A phenylalanine on a strand of the target offers a hydrophobic ring amid the largely polar loops of this site. The target is a cytochrome b5 heme-binding domain-containing protein from Mobilitalea sibirica, and its partner is an 87-residue minibinder.

Target: MSHILNETQTKEAQLQVFTPQELAYYDGTEGKPIYVAVNNVVYDLSAAPAWVGGLHNGLIAGQDLTAQFRGCHQGVMDRLLKYPQAGFLRSEDI

Starting binder: GNFMSEAELRELGRRIAERLRRELDPESVEIRVERRDGRIYLYQLVVFRIGGRLIPSAAVLRSPDPERLEEKAVEILKEQYEFLRAQ

Predicted structure:
Amino acid sequence: MSHILNETQTKEAQLQVFTPQELAYYDGTEGKPIYVAVNNVVYDLSAAPAWVGGLHNGLIAGQDLTAQFRGCHQGVMDRLLKYPQAGFLRSEDI
Amino acid sequence: GNFMSEAELRELGRRIAERLRRELDPESVEIRVERRDGRIYLYQLVVFRIGGRLIPSAAVLRSPDPERLEEKAVEILKEQYEFLRAQ
Repeated sequence: MSHILNETQTKEAQLQVFTPQELAYYDGTEGKPIYVAVNNVVYDLSAAPAWVGGLHNGLIAGQDLTAQFRGCHQGVMDRLLKYPQAGFLRSEDI
Repeated sequence: GNFMSEAELRELGRRIAERLRRELDPESVEIRVERRDGRIYLYQLVVFRIGGRLIPSAAVLRSPDPERLEEKAVEILKEQYEFLRAQ
């Protein structure tokens, strides 16, 4: 199963790299898109009913939620893969 | 700086992917390399197998120096893999 990038979803899209500050803009408020980062992959959850308004079970969009998703069942990760990947959280400059 | 052809960038990506497959045995790995804004961007897209779970992960490196990029790319993912395993 192709897991990180769907060729159809990303073939014509820019590979966007976000700082935490840039990611924070996409918090689902004021009509803004809903993005979250998990293991440095940024997912666009704008179409996710559970995330309307940028909140889901006390989790806040626009953030790196890796710690909050730690130890989750594979089904949770499979649900994330259904959504478009908007880019990646910045790692290191060398 | 460092001029690298598109073919050389693709070869760099292939070498990194081969090393990651050999050393970490991930479920999948995709390496993309592009030149953007005068820098080389390396996108490492990996699905790790850890404790019966599949963990999608990424690492993005920027470098003007392709010679250092390959070693750092492998190092970062090995460190990330070991961190996730220790959970």

Every structure and outcome here is inferred from a prediction, and none is measured.

At the start, the binder's third strand crosses that phenylalanine, F88, and pairs backbone to backbone with target N39, E92 and I94. Each round makes its swaps on the template, the best design so far, and they carry forward only if the prediction improves.

## Round 1: E27Y and I55Y

Q: Binder E27 has no lasting target contact, and I55 only grazes target N39. Rate E27Y with I55Y: helps, hurts, or neutral?

A: Hurts, the model predicts, and it cannot place the binder reliably. The sparse original contacts don't explain why.

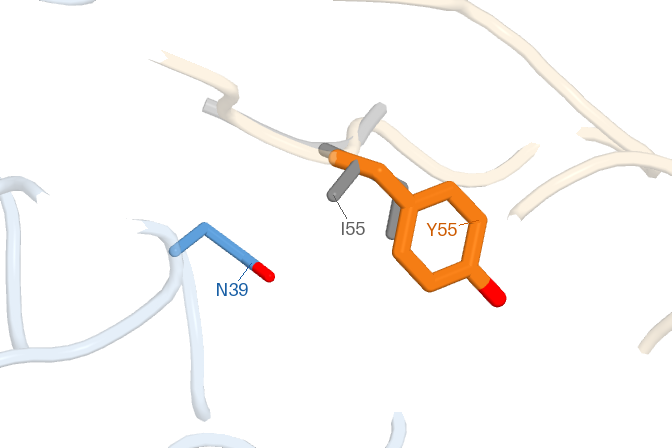
I55Y is overlaid on the earlier pose near target N39, with the old side chain gray, the new one orange and target residues blue. The close-ups each come from a single predicted structure, whose polar contacts are dashed; only those that persist from model to model count as bonds in the text.

## Round 2: I50A

Q: Binder I50, on the second strand, has no consistent target partner. How would you describe the impact of I50A?

A: Negative, most likely, and the predicted placement becomes uncertain. The isoleucine may support the binder's own fold.

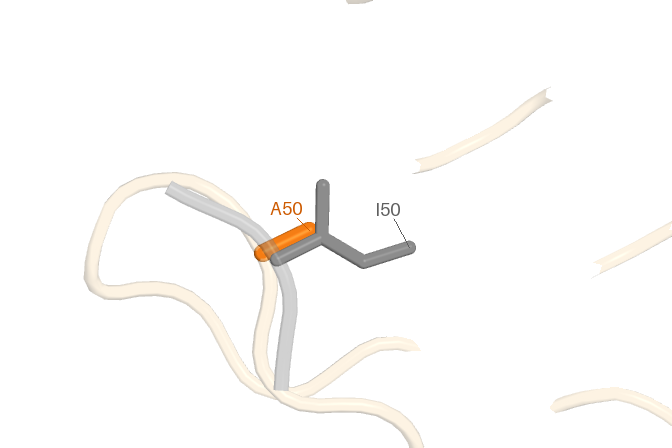
I50A is overlaid on the earlier pose, with no target residue near enough to draw.

## Round 3: L54W and I76F

Q: Binder L54, on the third strand, hydrogen-bonds through its backbone to target Q74, while I76, on the second helix, rests against target E92. Should I worry about L54W with I76F, or welcome it?

A: Worry: binding is predicted to worsen sharply, with no dependable complex. Either larger ring could be crowding its surroundings.

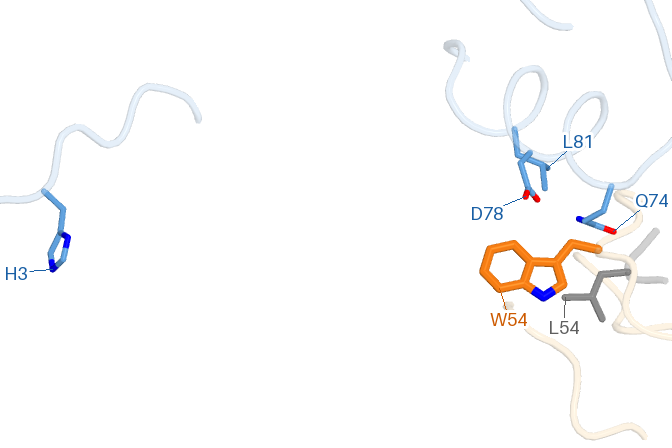
L54W is shown with target H3, Q74, D78 and L81.

## Round 4: E30L and V60F

Q: Binder E30 lacks a stable contact, but V60 lies against target V17 and F88, its backbone bonding to S91 and E92. Do E30L and V60F help, hurt, or do neither?

A: They hurt badly in the prediction, leaving the placement unresolved. Phenylalanine may be too big for valine's spot, though the swaps can't be separated.

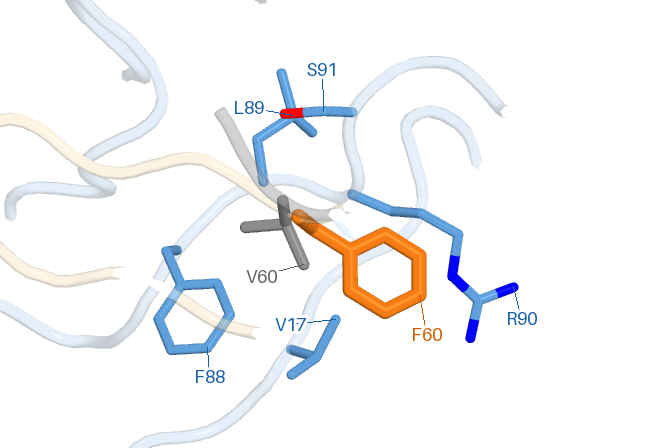
V60F is shown with target V17, F88 and S91.

## Round 5: R36L and K72Y

Q: Binder R36, on the first strand, brushes target L15 and V17, and K72, on the second helix, leans on target I94. What is the impact of R36L with K72Y?

A: Strongly negative, most likely. The model finds no convincing arrangement. Losing positive charge near the target's acidic tail is one possible cause.

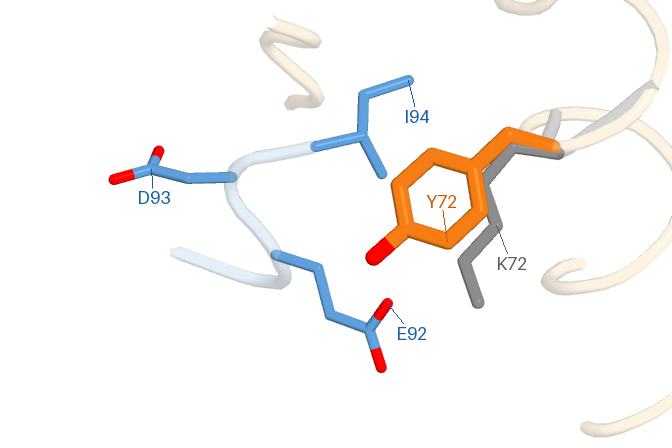
K72Y is overlaid on the earlier pose beside target E92, D93 and I94.

## Round 6: Q80R

Q: Binder Q80, on the second helix, just reaches target N40. Is Q80R cause for concern or for hope?

A: Concern: predicted binding is much worse, and the placement is unreliable. Arginine may be too long, or its charge unwelcome, beside this loop.

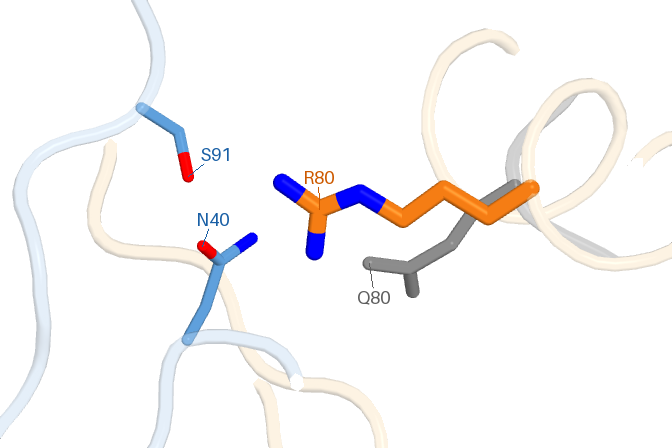
Q80R is overlaid on the earlier pose near target N40 and S91.

## Round 7: E27Q and L61R

Q: Binder E27 has no regular partner, while L61, on the third strand, touches target E92. How do E27Q and L61R rate?

A: They are predicted to hurt a lot, and no trustworthy complex emerges. Arginine near glutamate looks attractive, but leucine's hydrophobic packing may matter more. E27Q could also contribute.

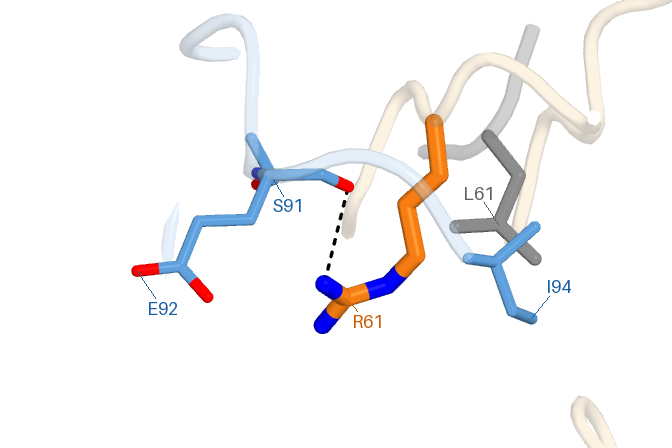
L61R is shown with target S91, E92 and I94.

## Round 8: F83W and Q87W

Q: Binder F83, on the second helix, and Q87, at the chain's end, both rest on target R70. How would you describe the impact of F83W with Q87W?

A: Strongly positive, the model predicts, and both join the template. The binder shifts. W83 hydrogen-bonds to target N39 and lies against N39, T66 and R70. W87 bonds to the backbone of target C72, bonds through its own backbone to Q74, and contacts Q74 and M77.

Binder R53 gains a salt bridge to target D78 and a hydrogen bond to Q74, while binder Y43 and P56 lose contacts. Tryptophan combines a broad ring with a hydrogen-bond donor, which probably suits this partly polar patch. The credit belongs to the pair.

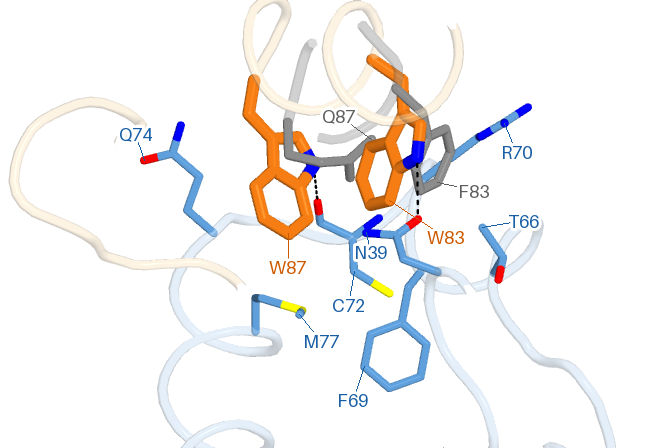
F83W and Q87W are shown with target N39, T66, R70, C72, Q74 and M77, the old binder overlaid on the new pose.

## Round 9: I76L

Q: Binder I76 now only skims target N40 and S91. Should I be nervous or relaxed about I76L?

A: Nervous: binding is predicted to fall steeply. The binder moves, gaining contacts with target F88 and R70 but losing packing against D78 and R90. Isoleucine's shape may help set the helix against the binder's strands, which would also fit round 3.

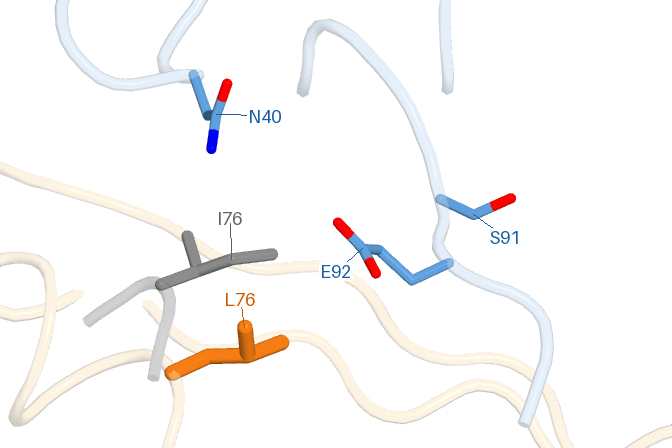
I76L is shown with target N40, S91 and E92.

## Round 10: Q80H

Q: Binder Q80 now sits against target N39 and hydrogen-bonds to its backbone. Rate Q80H: helps, hurts, or neutral?

A: Helps, by the prediction, so it enters the template. H80 stays against N39 without the hydrogen bond, binder W87 loses its bond to target C72, and binder R62 leaves target R90. These losses don't explain the gain. Perhaps a compact ring fits where arginine, on the earlier template, did not.

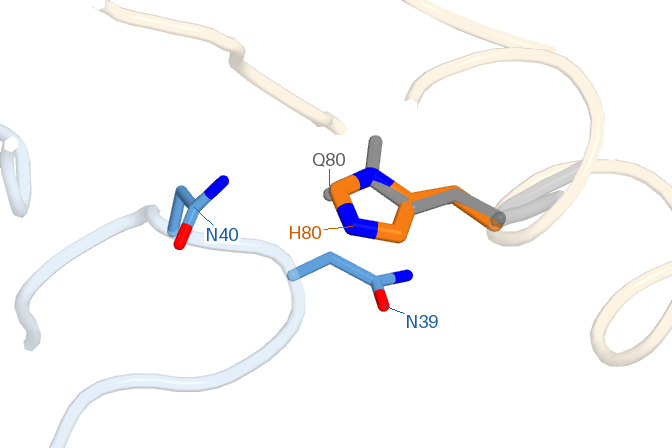
Q80H is shown with target N39 and N40.

## Round 11: A59R

Q: Binder A59, on the third strand, makes glancing contact with target N40. What impact does A59R have?

A: Positive, the model suggests, and the template takes it on. R59 forms a salt bridge with target E92, plausibly reinforcing the backbone pairing next door. The binder also shifts: R32 and Y43 reach target L15, Y43 replaces L45 against target F88, and R53 lets go of target Q74.

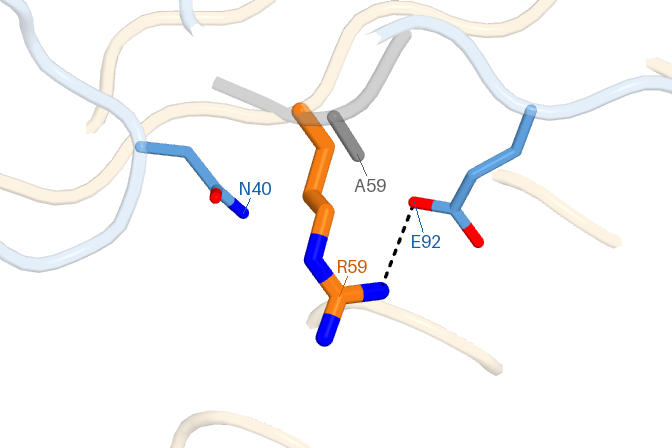
A59R is shown with target N40 and E92.

## Round 12: R53I and P56I

Q: On the third strand, binder R53 bonds to the backbone of target C72, and P56 nestles against target M77 and L81. Should R53I with P56I worry me or please me?

A: Worry you: predicted binding drops heavily, and the model cannot settle on a placement. Isoleucine offers neither arginine's hydrogen bonding nor proline's backbone constraint, and either loss might matter.

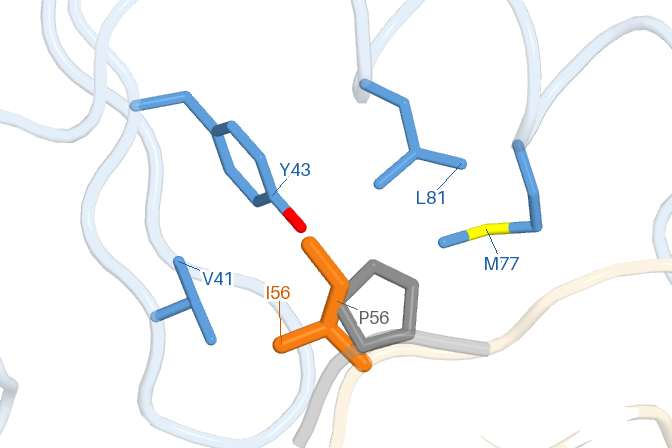
P56I is overlaid on the earlier pose with target V41, Y43, M77 and L81.

## Round 13: V60I

Q: Binder V60 contacts target V17, F88 and S91 and pairs with the backbone of E92. Does V60I help, hurt, or change nothing?

A: It is predicted to hurt greatly. I60 keeps F88 and makes a backbone bond to S91, but loses V17 and the E92 pairing. Binder L61 also leaves E92. Extra bulk probably pries the strand away, consistent with V60F in round 4.

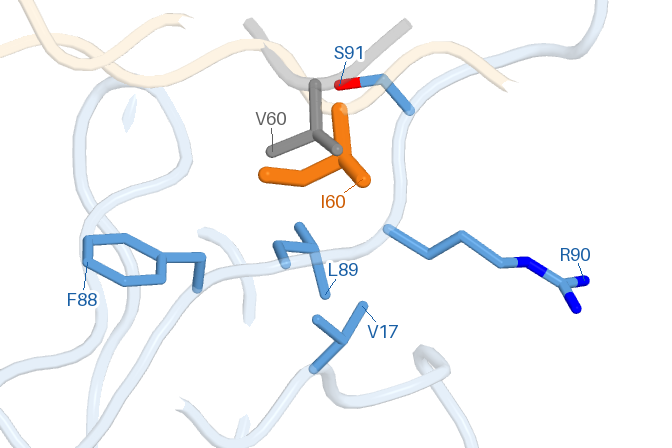
V60I is shown with target V17, F88 and S91.

## Round 14: S57P

Q: Binder S57, on the third strand, lightly touches target N39 and V41. How would you describe the effect of S57P?

A: Very negative, according to the model. P57 still grazes N39, but despite some gains elsewhere, binder A58, A86 and W87 lose contacts with target N40, R70 and V38, respectively. Proline lacks a backbone NH and may distort the strand.

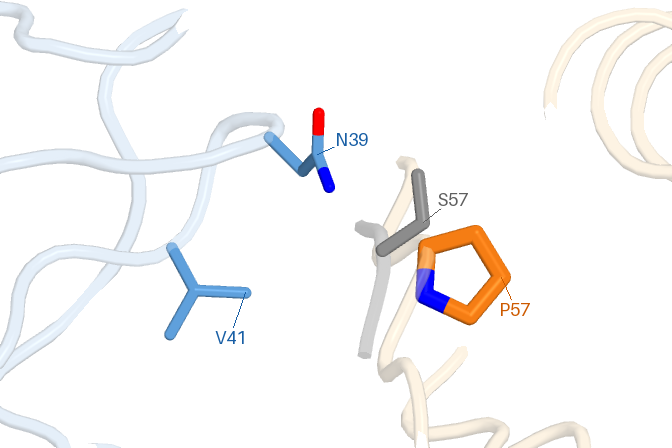
S57P is shown with target N39 and V41.

## Round 15: W87Q

Q: Binder W87 now lies among target V38, T66, F69 and R70, bonding to the backbones of T66 and G71. Should I be uneasy or optimistic about W87Q?

A: Uneasy: binding is predicted to be far weaker, with no reliable placement. Restoring glutamine while W83 stays suggests that the ring at 87 is an anchor in its own right.

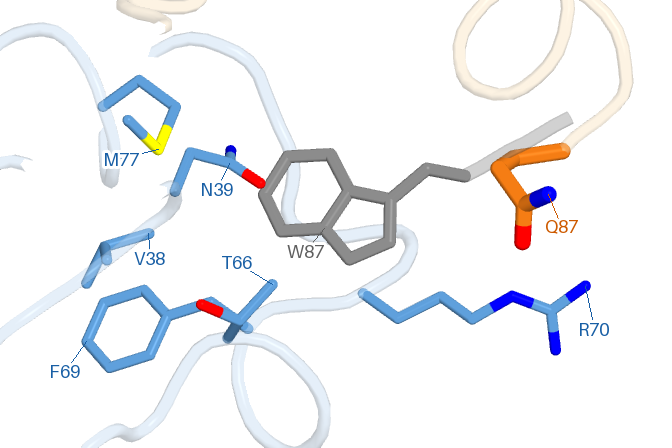
W87Q is overlaid on the earlier pose with target V38, T66, F69 and R70.

## Round 16: A58I

Q: Binder A58 tucks against target N40 and F88, its backbone bonding to N39 and N40. How does A58I rate?

A: It hurts severely in the prediction, leaving the complex in doubt. Where the backbones come this close, there is probably room for little more than a methyl group.

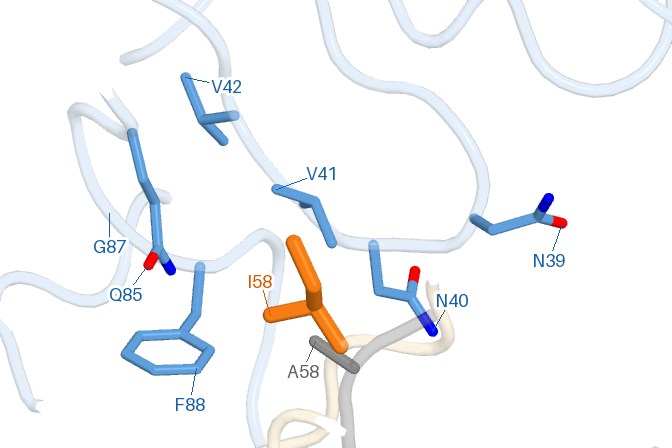
A58I is overlaid on the earlier pose with target N39, N40, V41 and F88.

## Round 17: S57Q and A58F

Q: Binder S57 still brushes target N39 and V41, and A58 still meets N39, N40 and F88. What is the impact of S57Q with A58F?

A: Strongly negative, most likely, with no credible predicted arrangement. Crowding at 58 would match round 16, though S57Q may share the blame.

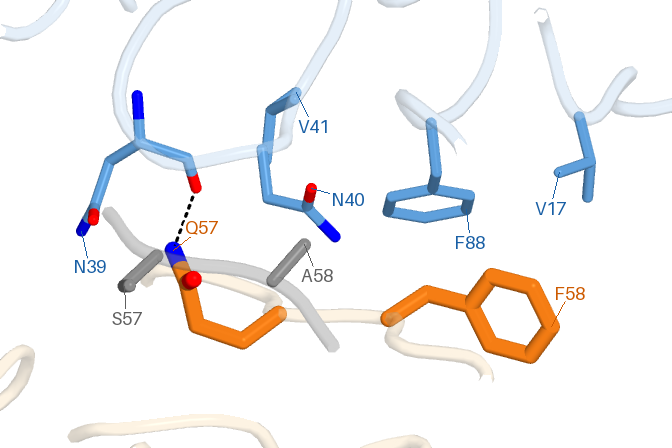
S57Q and A58F are shown with target V17, N39, N40, V41 and F88.

## What the predictions favor

The best design carries R59, H80, W83 and W87, from the swaps A59R, Q80H, F83W and Q87W. Its interface is modelled with confidence and is predicted to be far better than the starting one.

Final binder: GNFMSEAELRELGRRIAERLRRELDPESVEIRVERRDGRIYLYQLVVFRIGGRLIPSARVLRSPDPERLEEKAVEILKEHYEWLRAW

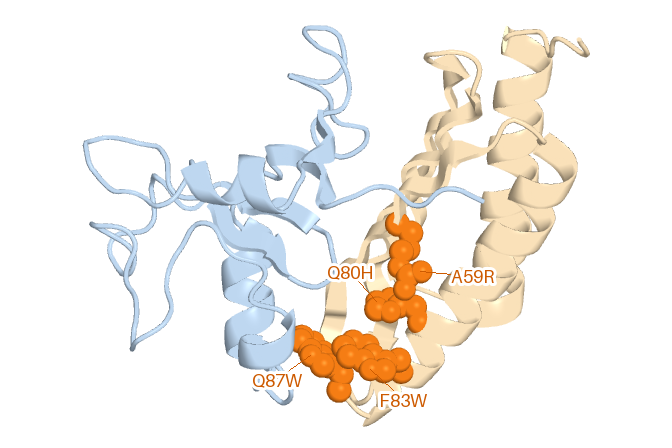
The final complex shows the target in pale blue, the binder in pale orange and the changed side chains as orange spheres.

The predictions favor a binder strand that pairs with the target's backbone, through binder A58 at target N39 and binder V60 and R62 at target E92 and I94. The side chains facing target F88 do best kept small: alanine at 58 and valine at 60. Arginines at binder 59 and 62 complement the acidic target residues E92 and D93, while binder L61, L69 and K72 gather around target I94, and binder P56 covers target M77 and L81.

Bulk is favored at the binder's far end, where tryptophans at 83 and 87 meet the patch around target T66, F69 and R70. The evidence is clearest for 87. Nearby, the model prefers histidine at binder 80 and isoleucine at 76, although neither makes much direct contact in the final complex.

The predictions argue against enlarging binder 58 or 60, putting proline at 57 or arginine at 80, and assuming that a residue with little target contact is free to change.